# Side-chain chemistry at a nanobody interface with a GIY-YIG domain protein

This site on a GIY-YIG domain-containing protein from Alphaproteobacteria posed a mixed chemical problem. Hydrophobic and charged side chains lay close together across helices, a strand and the C-terminal tail, so a binder had to cover nonpolar surface without stranding polar groups away from water.

Target sequence: MGASGIEDKYFVYIMTNRPRGTFYVGFTSDLIKRVWQHRTHQLKNSFTDRYNLERLVWVENYREVTVAIQREKRIKRWRRAWKIELVERSNPDWRDLWEDFRF

Starting nanobody (VHH): EVQLVESGGGLVQPGGSLTLSCAASGFIFYISPMAWYRQAPGKKRELVAGINGSGSIEYMDSVKGRFTISRDNAKNSVYLQMNSLRAEDTAVYYCATNYFLTTMKVWRSRELWGQGTLVTVSS

Co-folded model of the target and the binder:
């Protein structure tokens, strides 16, 4: 049995440009690389590039890829108000969580 | 179950070397920033070295060139190689991280600490 959380390689995440701004809901197996790509605009002509969505405001991790993909699809379809509530429940100050990858 | 366990501290002569190890469990190691801090008696805890998940490394000025931080994601471990040790390096050394879970229990920005390992540099 692996330690809790160590094998959880799949992430559903939300990027934004500002608190309660424009949202991008994504899925990745490499959170650090993917968020870095968004922040540095390496994904040319992507939604996040076009709208300068550089702030990581919400993350959930999963063991199973199918569960993560279904979660991403469901959140993408949510009303804007529900996405705001999701983020504010865990991150009421809309902190850029990328800062938690630094010491 | 979520923990950091330091080892490798001890008594060493000035100019000597030690390797500190920190074993992590219960969280997603490869994305977490890992850092070594130290605290000497009567002093504030200070950052010695850090290594983030992207591989960026920082050292405090007084240890640059003498200490090396590294991580081994396969072993969920971070290391501090300490060379050319000086009396002023005497301290309890702590491994620390911000660990991520998908449910936000107040994300423990620097909230997970080991119990520490004592390094004494004395002639």
């Amino acid at each position: 049995m692996g330690a809790s959380g160590i094998e959880d390689k799949y992430f559903v995440y939300i990027m934004t440009n500002r608190p309660r701004g424009t949202f991008y809901v994504g899925f990745t197996s490499d959170l650090i690389k993917r968020v870095w790509q968004h922040r540095t605009h390496q994904l040319k002509n992507s939604f996040t590039d076009r709208y300068n969505l550089e702030r990581l405001v919400w993350v959930e991790n999963y063991r199973e890829v199918t569960v993560a993909i279904q979660r991403e699809k469901r959140i993408k379809r949510w009303r804007r108000a529900w996405k705001i509530e999701l983020v504010e429940r865990s991150n009421p100050d809309w902190r850029d969580l990328w800062e938690d990858f630094r010491f | 179950e979520v923990q950091l366990v330091e080892s490798g501290g001890g008594l060493v002569q000035p100019g000597g070397s030690l390797t500190l190890s920190c074993a992590a469990s219960g969280f997603i190691f490869y994305i977490s920033p890992m850092a070594w801090y130290r605290q000497a008696p009567g002093k504030k805890r200070e950052l010695v070295a850090g290594i983030n998940g992207s591989g960026s490394i920082e050292y405090m000025d007084s240890v640059k060139g003498r200490f090396t931080i590294s991580r081994d994601n396969a072993k969920n471990s971070v290391y501090l190689q300490m060379n050319s040790l000086r009396a002023e390096d005497t301290a309890v050394y702590y491994c620390a991280t911000n660990y991520f879970l998908t449910t936000m229990k107040v994300w423990r920005s620097r909230e997970l600490w080991g119990q520490g390992t004592l390094v004494t540099v004395s002639s």

Structures and outcomes alike were computed by a prediction model, with nothing measured in an assay. Residues are numbered sequentially along each chain, not by an antibody scheme. All mutations were in the binder, and each variant was compared with the parent sequence, the best design up to that point.

## 1. Positions 30 and 58

The first variant had valine in place of Tyr30 in CDR1 and tryptophan in place of Glu58 in CDR2. The original residues lay against target Phe11 and Phe103, respectively. Predicted affinity was essentially unchanged, and the parent sequence was kept. Val30 found no steady partner, Trp58 still met target Phe103, and binder Trp107 reached target Leu97, so losses and gains may have cancelled.

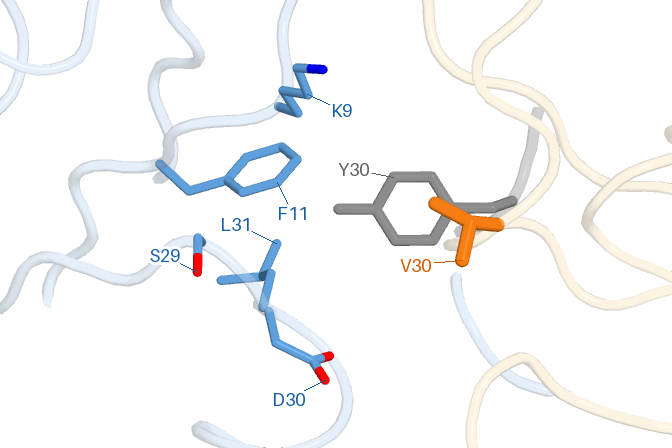
Valine (orange) in place of Tyr30 (gray), with target residues including Phe11 and Leu31 in blue. Throughout, dashed lines are the polar contacts of just the one model drawn; the text counts only contacts that most of the models share.

## 2. Positions 56 and 107

Glutamate in place of Ser56 (CDR2) was paired with leucine in place of Trp107 (CDR3). The serine had grazed target Phe103, while the tryptophan had no consistent contact. Predicted affinity rose sharply, and this variant became the parent sequence.

Glu56 formed a salt bridge with target Arg102. Leu107 rested against target Val59, their backbones hydrogen-bonded, and binder Lys105 gained contact with target Glu60. Charge pairing and a closer fit to the strand could both have contributed, but neither mutation was tested alone.

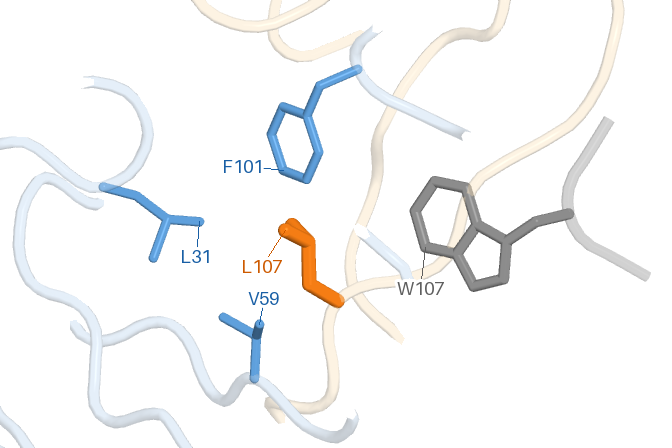
Leucine in place of Trp107 near target Leu31, Val59 and Phe101, with the earlier binder overlaid on the new pose.

## 3. Position 33

Histidine in place of Pro33 altered a CDR1 residue nestled against target Phe101, Arg102 and Phe103. The mutation was predicted to weaken binding greatly and was dropped. No reliable arrangement of the complex emerged. The compact proline ring probably fitted the tail in a way that a larger, more polar ring could not.

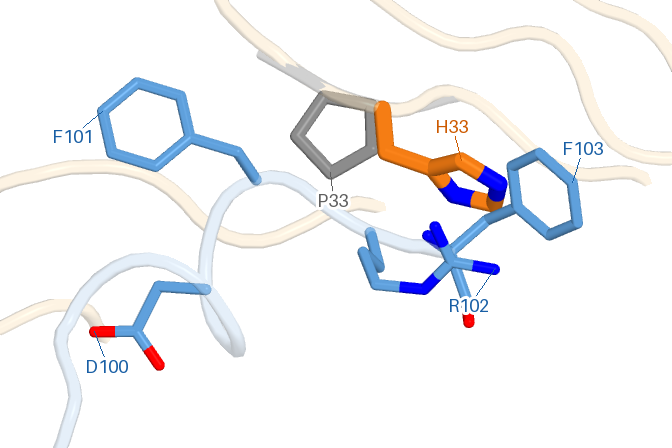
Histidine in place of Pro33, overlaid on the parent pose beside target Asp100 to Phe103.

## 4. Position 102

This variant carried valine in place of Thr102, a CDR3 residue that touched target Asn61 and hydrogen-bonded to the backbone of target Ser4 through both its backbone and its side chain. Predicted affinity fell, so threonine stayed. Val102 kept only the Asn61 contact. Because the two side chains are similar in shape, the missing hydroxyl was the likely cause.

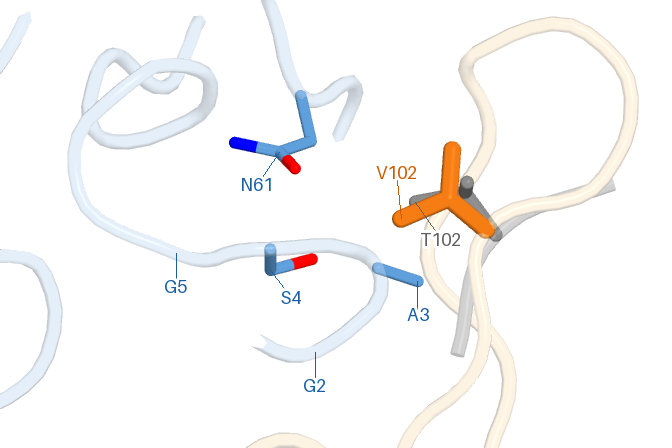
Valine in place of Thr102, with target Gly2 to Gly5 and Asn61.

## 5. Position 98

Histidine was introduced in place of Asn98, which sat in CDR3 just within reach of target Asp100 and Arg102. The variant was expected to be a weaker binder and was set aside. His98 did settle against Asp100, but a mostly neutral ring may have screened that carboxylate from water without balancing its charge.

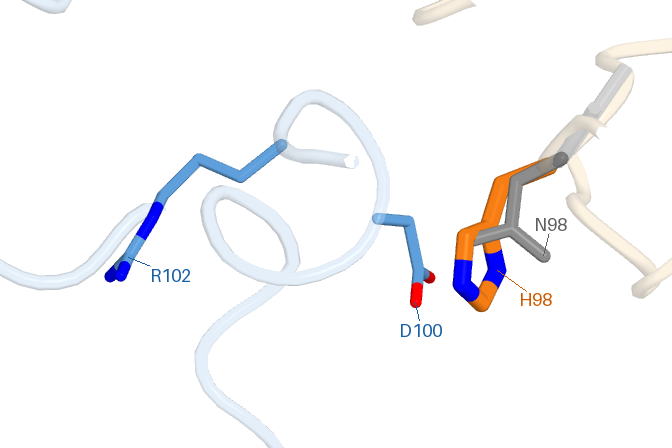
Histidine in place of Asn98, with target Asp100 and Arg102.

## 6. Positions 31 and 100

Leucine in place of Ile31 (CDR1) came with serine in place of Phe100 (CDR3). The isoleucine had touched target Ile32 and Phe101, and the phenylalanine had covered target Asp100 and Phe101. Together the mutations were expected to hurt badly, and neither was kept. The binder could not be placed with confidence. Loss of aromatic packing was a plausible cause, although altered branching at position 31 may also have mattered.

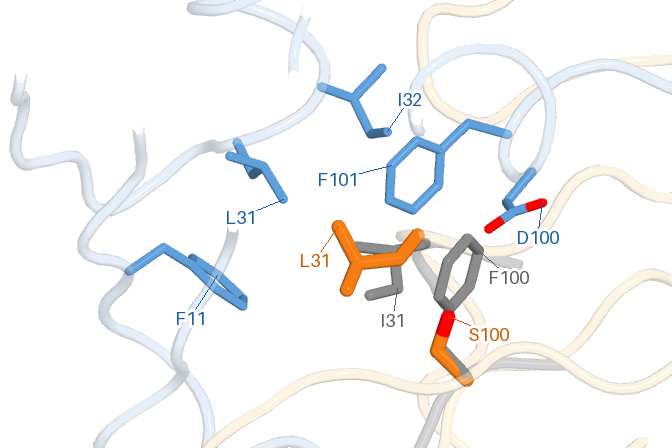
Leucine in place of Ile31 and serine in place of Phe100, with target Ile32, Asp100 and Phe101.

## 7. Positions 101 and 107

CDR3 received phenylalanine in place of both Leu101, which skimmed target Ser4, and Leu107, which had packing and a backbone hydrogen bond with target Val59. Predicted binding stayed about level, leaving the parent sequence unchanged.

Binder Phe101 remained peripheral, while Phe107 touched target Phe11, Val59 and Asn61 without the backbone bond. Binder Tyr30 gained contacts along target Ser29 to Leu31, but binder Thr102 and Lys105 lost contacts with the strand. The interface appeared to have traded one set of interactions for another.

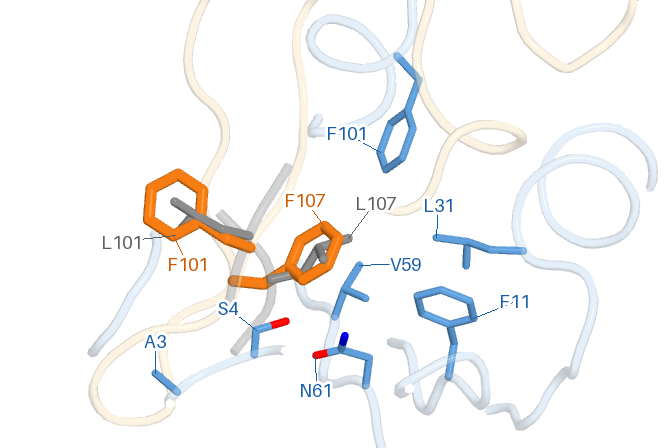
Phenylalanine in place of Leu101 and Leu107, with target Ser4, Phe11, Val59 and Asn61.

## 8. Positions 28 and 109

Tyrosine in place of Ile28 (CDR1) accompanied threonine in place of Ser109 (CDR3). Ile28 had rested on target Gly5, and Ser109 had touched and hydrogen-bonded to target Asp100. A steep fall in predicted affinity ruled the pair out. Tyr28 met target Glu7 and Phe11 instead, and Thr109 stayed against Asp100 without the hydrogen bond. Either change could have been responsible.

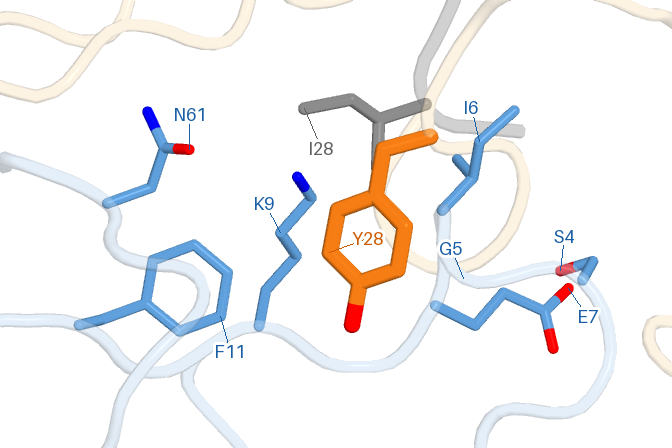
Tyrosine in place of Ile28, with target Gly5, Glu7 and Phe11.

## 9. Positions 105 and 109

This CDR3 variant had isoleucine in place of Lys105 and asparagine in place of Ser109. The lysine had lain along target Glu60 and Tyr62, bonded backbone to backbone with target Asn61, while the serine engaged target Asp100. Binding was predicted to be far weaker, and both mutations were discarded. The modelled complex was too uncertain to assign contacts, but either of these CDR3 attachments may have been disturbed.

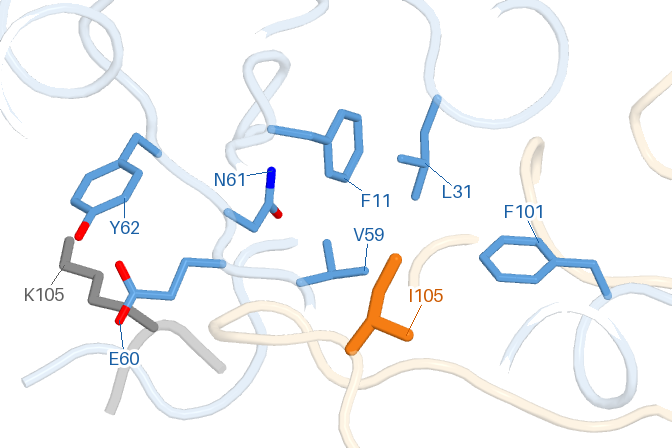
Isoleucine in place of Lys105, overlaid on the parent pose near target Glu60, Asn61 and Tyr62.

## 10. Positions 50 and 98

Methionine in place of Gly50 (CDR2) was combined with serine in place of Asn98. Both original residues made only glancing contact, the glycine with target Phe103 and the asparagine with target Asp100 and Arg102. Predicted affinity dropped heavily, and the parent sequence stood. No dependable binding geometry was obtained, so crowding of the tail by methionine remained only a possibility.

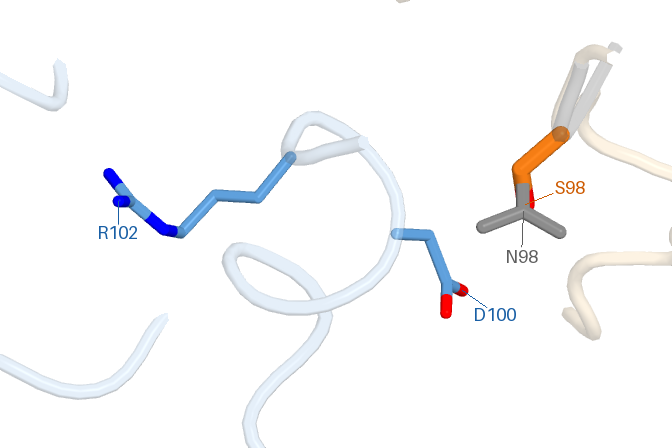
Serine in place of Asn98, overlaid on the parent pose beside target Asp100 and Arg102.

## 11. Positions 30 and 105

Serine in place of Tyr30 and glycine in place of Lys105 removed two large side chains. The tyrosine had brushed target Asp8, Lys9, Phe11 and Ile32, and the lysine had followed target Glu60 to Tyr62. The pair was expected to hurt and was not retained.

Ser30 had no stable contact. Gly105 preserved the backbone bond to target Asn61, and binder Thr102 gained a hydrogen bond to the same residue. Lost packing against Glu60 and Tyr62 may have outweighed that gain, though the tyrosine's share was unresolved.

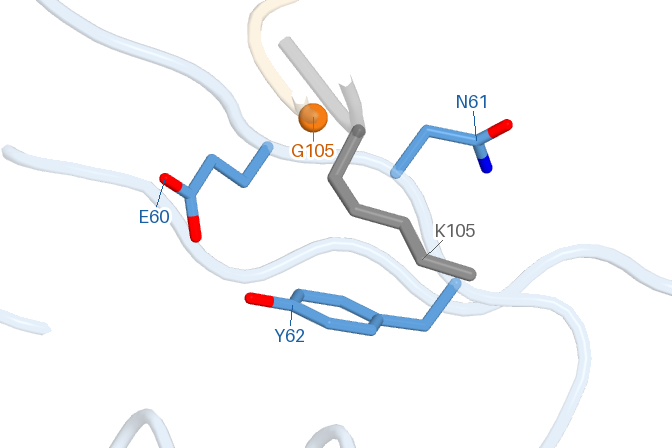
Glycine in place of Lys105, with target Glu60, Asn61 and Tyr62.

## 12. Position 50

Valine in place of Gly50 added a branched side chain where the binder had only just reached target Phe103. The result was expected to be a much weaker binder, so glycine remained. Binder Val50 and Ala35 now touched Phe103, while binder Asn52 and Glu58 lost it. The ring had probably been displaced, and new CDR3 contacts with target Glu60 and Phe11 did not compensate.

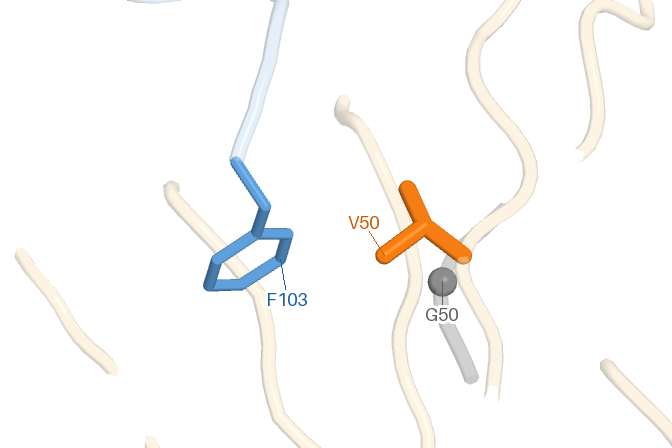
Valine in place of Gly50, with target Phe103.

## 13. Positions 33 and 102

Isoleucine in place of Pro33 was tested with phenylalanine in place of Thr102. The proline had supported target Phe101 to Phe103, and the threonine had engaged target Ser4 and Asn61. The mutations were predicted to weaken binding severely and were rejected. The binder's placement was uncertain, but the result agreed with the earlier single mutations at both positions, suggesting that each needed a specific small residue.

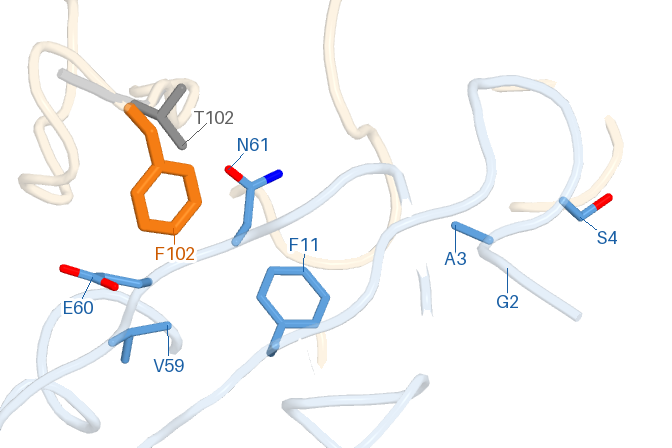
Phenylalanine in place of Thr102, with target Ser4, Phe11 and Asn61.

## 14. Positions 52 and 98

Threonine in place of Asn52 (CDR2) came with arginine in place of Asn98. Asn52 had leaned on target Phe103, while Asn98 lightly touched target Asp100 and Arg102. Predicted affinity rose, and both mutations entered the parent sequence.

Thr52 maintained the Phe103 contact, and Arg98 lay against Asp100 and formed a salt bridge with it. A full positive charge would explain why arginine fared differently from histidine, although a contribution from threonine could not be excluded.

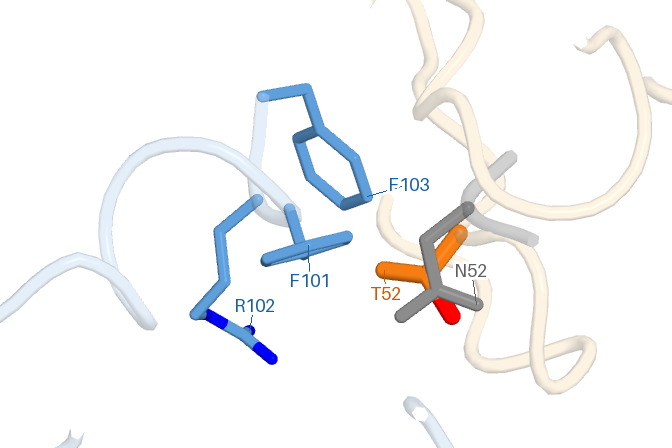
Threonine in place of Asn52, with target Phe101, Arg102 and Phe103.

## 15. Position 105

Methionine in place of Lys105 put an uncharged chain of similar length alongside target Glu60, Asn61 and Tyr62. Predicted affinity fell sharply, and lysine was kept. Met105 preserved both the packing and the backbone bond, so the contacts did not explain the loss. Attraction between lysine and the acidic Glu60 may have mattered even without a modelled salt bridge.

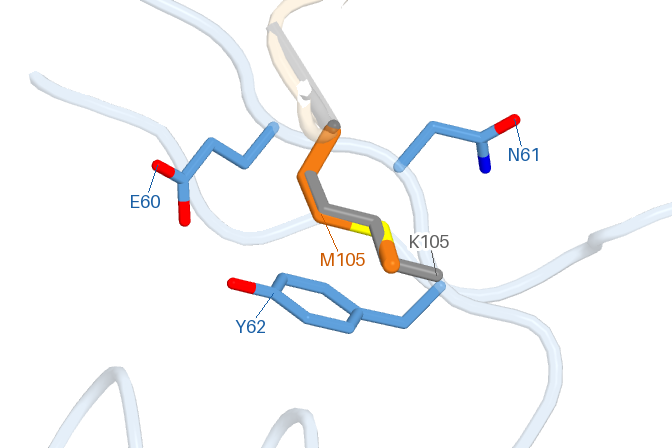
Methionine in place of Lys105, with target Glu60, Asn61 and Tyr62.

## 16. Position 54

Leucine in place of Ser54 enlarged a CDR2 residue that had scarcely reached target Ile32. This mutation was predicted to strengthen binding and was carried forward. Leu54 fitted against target Ile32, Lys33 and Trp36, although binder Ile31 lost its packing with target Phe101. Burial of the helix's nonpolar face, including the hydrocarbon part of Lys33, was the likely benefit.

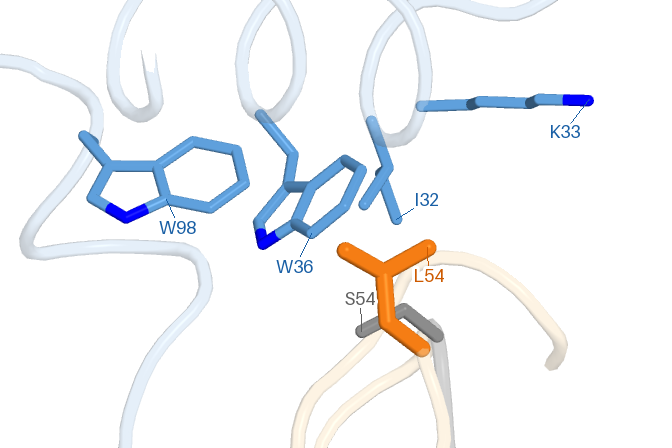
Leucine in place of Ser54, with target Ile32, Lys33, Trp36 and Trp98.

## 17. Positions 31 and 98

Aspartate in place of Ile31 was paired with serine in place of Arg98. The isoleucine now only grazed target Ile32 and Phe101, whereas the arginine held the salt bridge to target Asp100. The variant was expected to bind far more weakly and was dropped.

Both new residues made only marginal contact, and a hydrogen bond gained between binder Lys105 and target Asn61 did not make up the difference. Losing the salt bridge and placing a carboxylate near hydrophobic residues were both plausible costs.

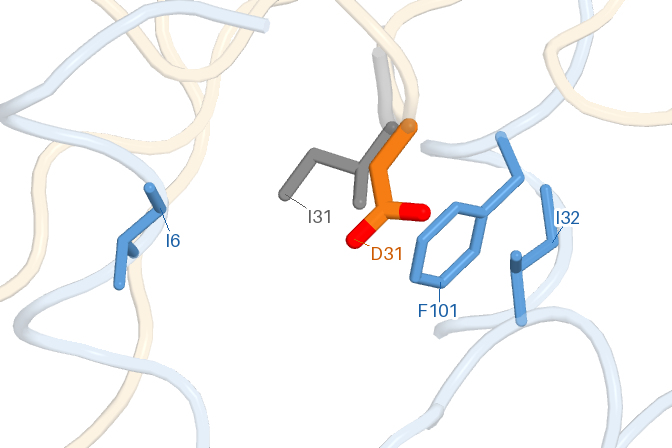
Aspartate in place of Ile31, with target Ile6, Ile32 and Phe101.

## 18. Position 50

Isoleucine was put in place of Gly50, at the edge of target Phe103. Predicted affinity fell, and the mutation was not adopted. Phe103 gained contact with binder Ile50, Ala35 and Tyr37 but lost binder Leu47, Thr52 and Glu58, again suggesting a displaced ring. The penalty was milder than valine's in an earlier parent sequence, so size alone did not explain it.

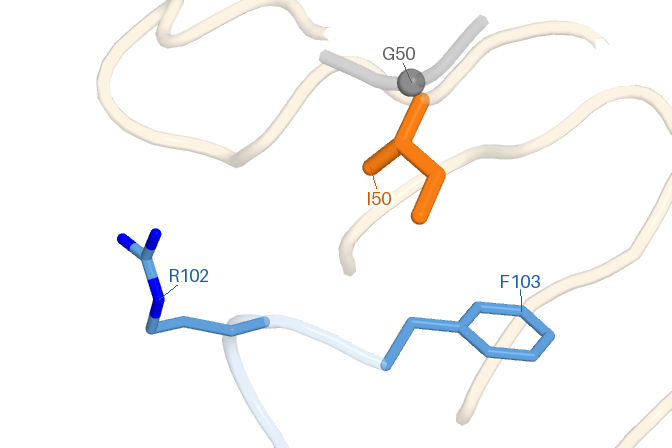
Isoleucine in place of Gly50, with target Arg102 and Phe103.

## What the predictions favor

Variant 16 was the best design overall. It combined Thr52, Leu54, Glu56, Arg98 and Leu107 in a confidently modelled interface and was predicted to bind far more strongly than the starting nanobody.

Final sequence: EVQLVESGGGLVQPGGSLTLSCAASGFIFYISPMAWYRQAPGKKRELVAGITGLGEIEYMDSVKGRFTISRDNAKNSVYLQMNSLRAEDTAVYYCATRYFLTTMKVLRSRELWGQGTLVTVSS

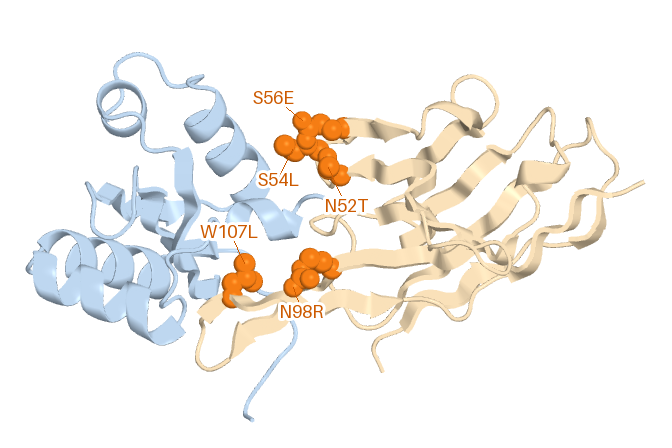
The final complex, with the target in pale blue, the binder in pale orange and side chains that differ from the start as orange spheres.

At the target's tail, the predictions favored complementary charges: binder Glu56 opposite target Arg102, and binder Arg98, with the Ser109 hydroxyl, opposite target Asp100. Binder Phe100 supplied aromatic packing nearby, and Leu107 lay along the target strand, where phenylalanine was also tolerated. These preferences came mainly from paired mutations.

Single mutations gave more direct support for a compact Pro33 against the tail, a hydrophobic Leu54 on the helix, a hydroxyl-bearing Thr102 and a positively charged Lys105 beside the strand. They also favored Gly50, which apparently left room for target Phe103 among binder Leu47, Thr52 and Glu58.

The changes to avoid, by these predictions, were added bulk at binder positions 33 and 50, histidine at 98, and nonpolar look-alikes at 102 and 105.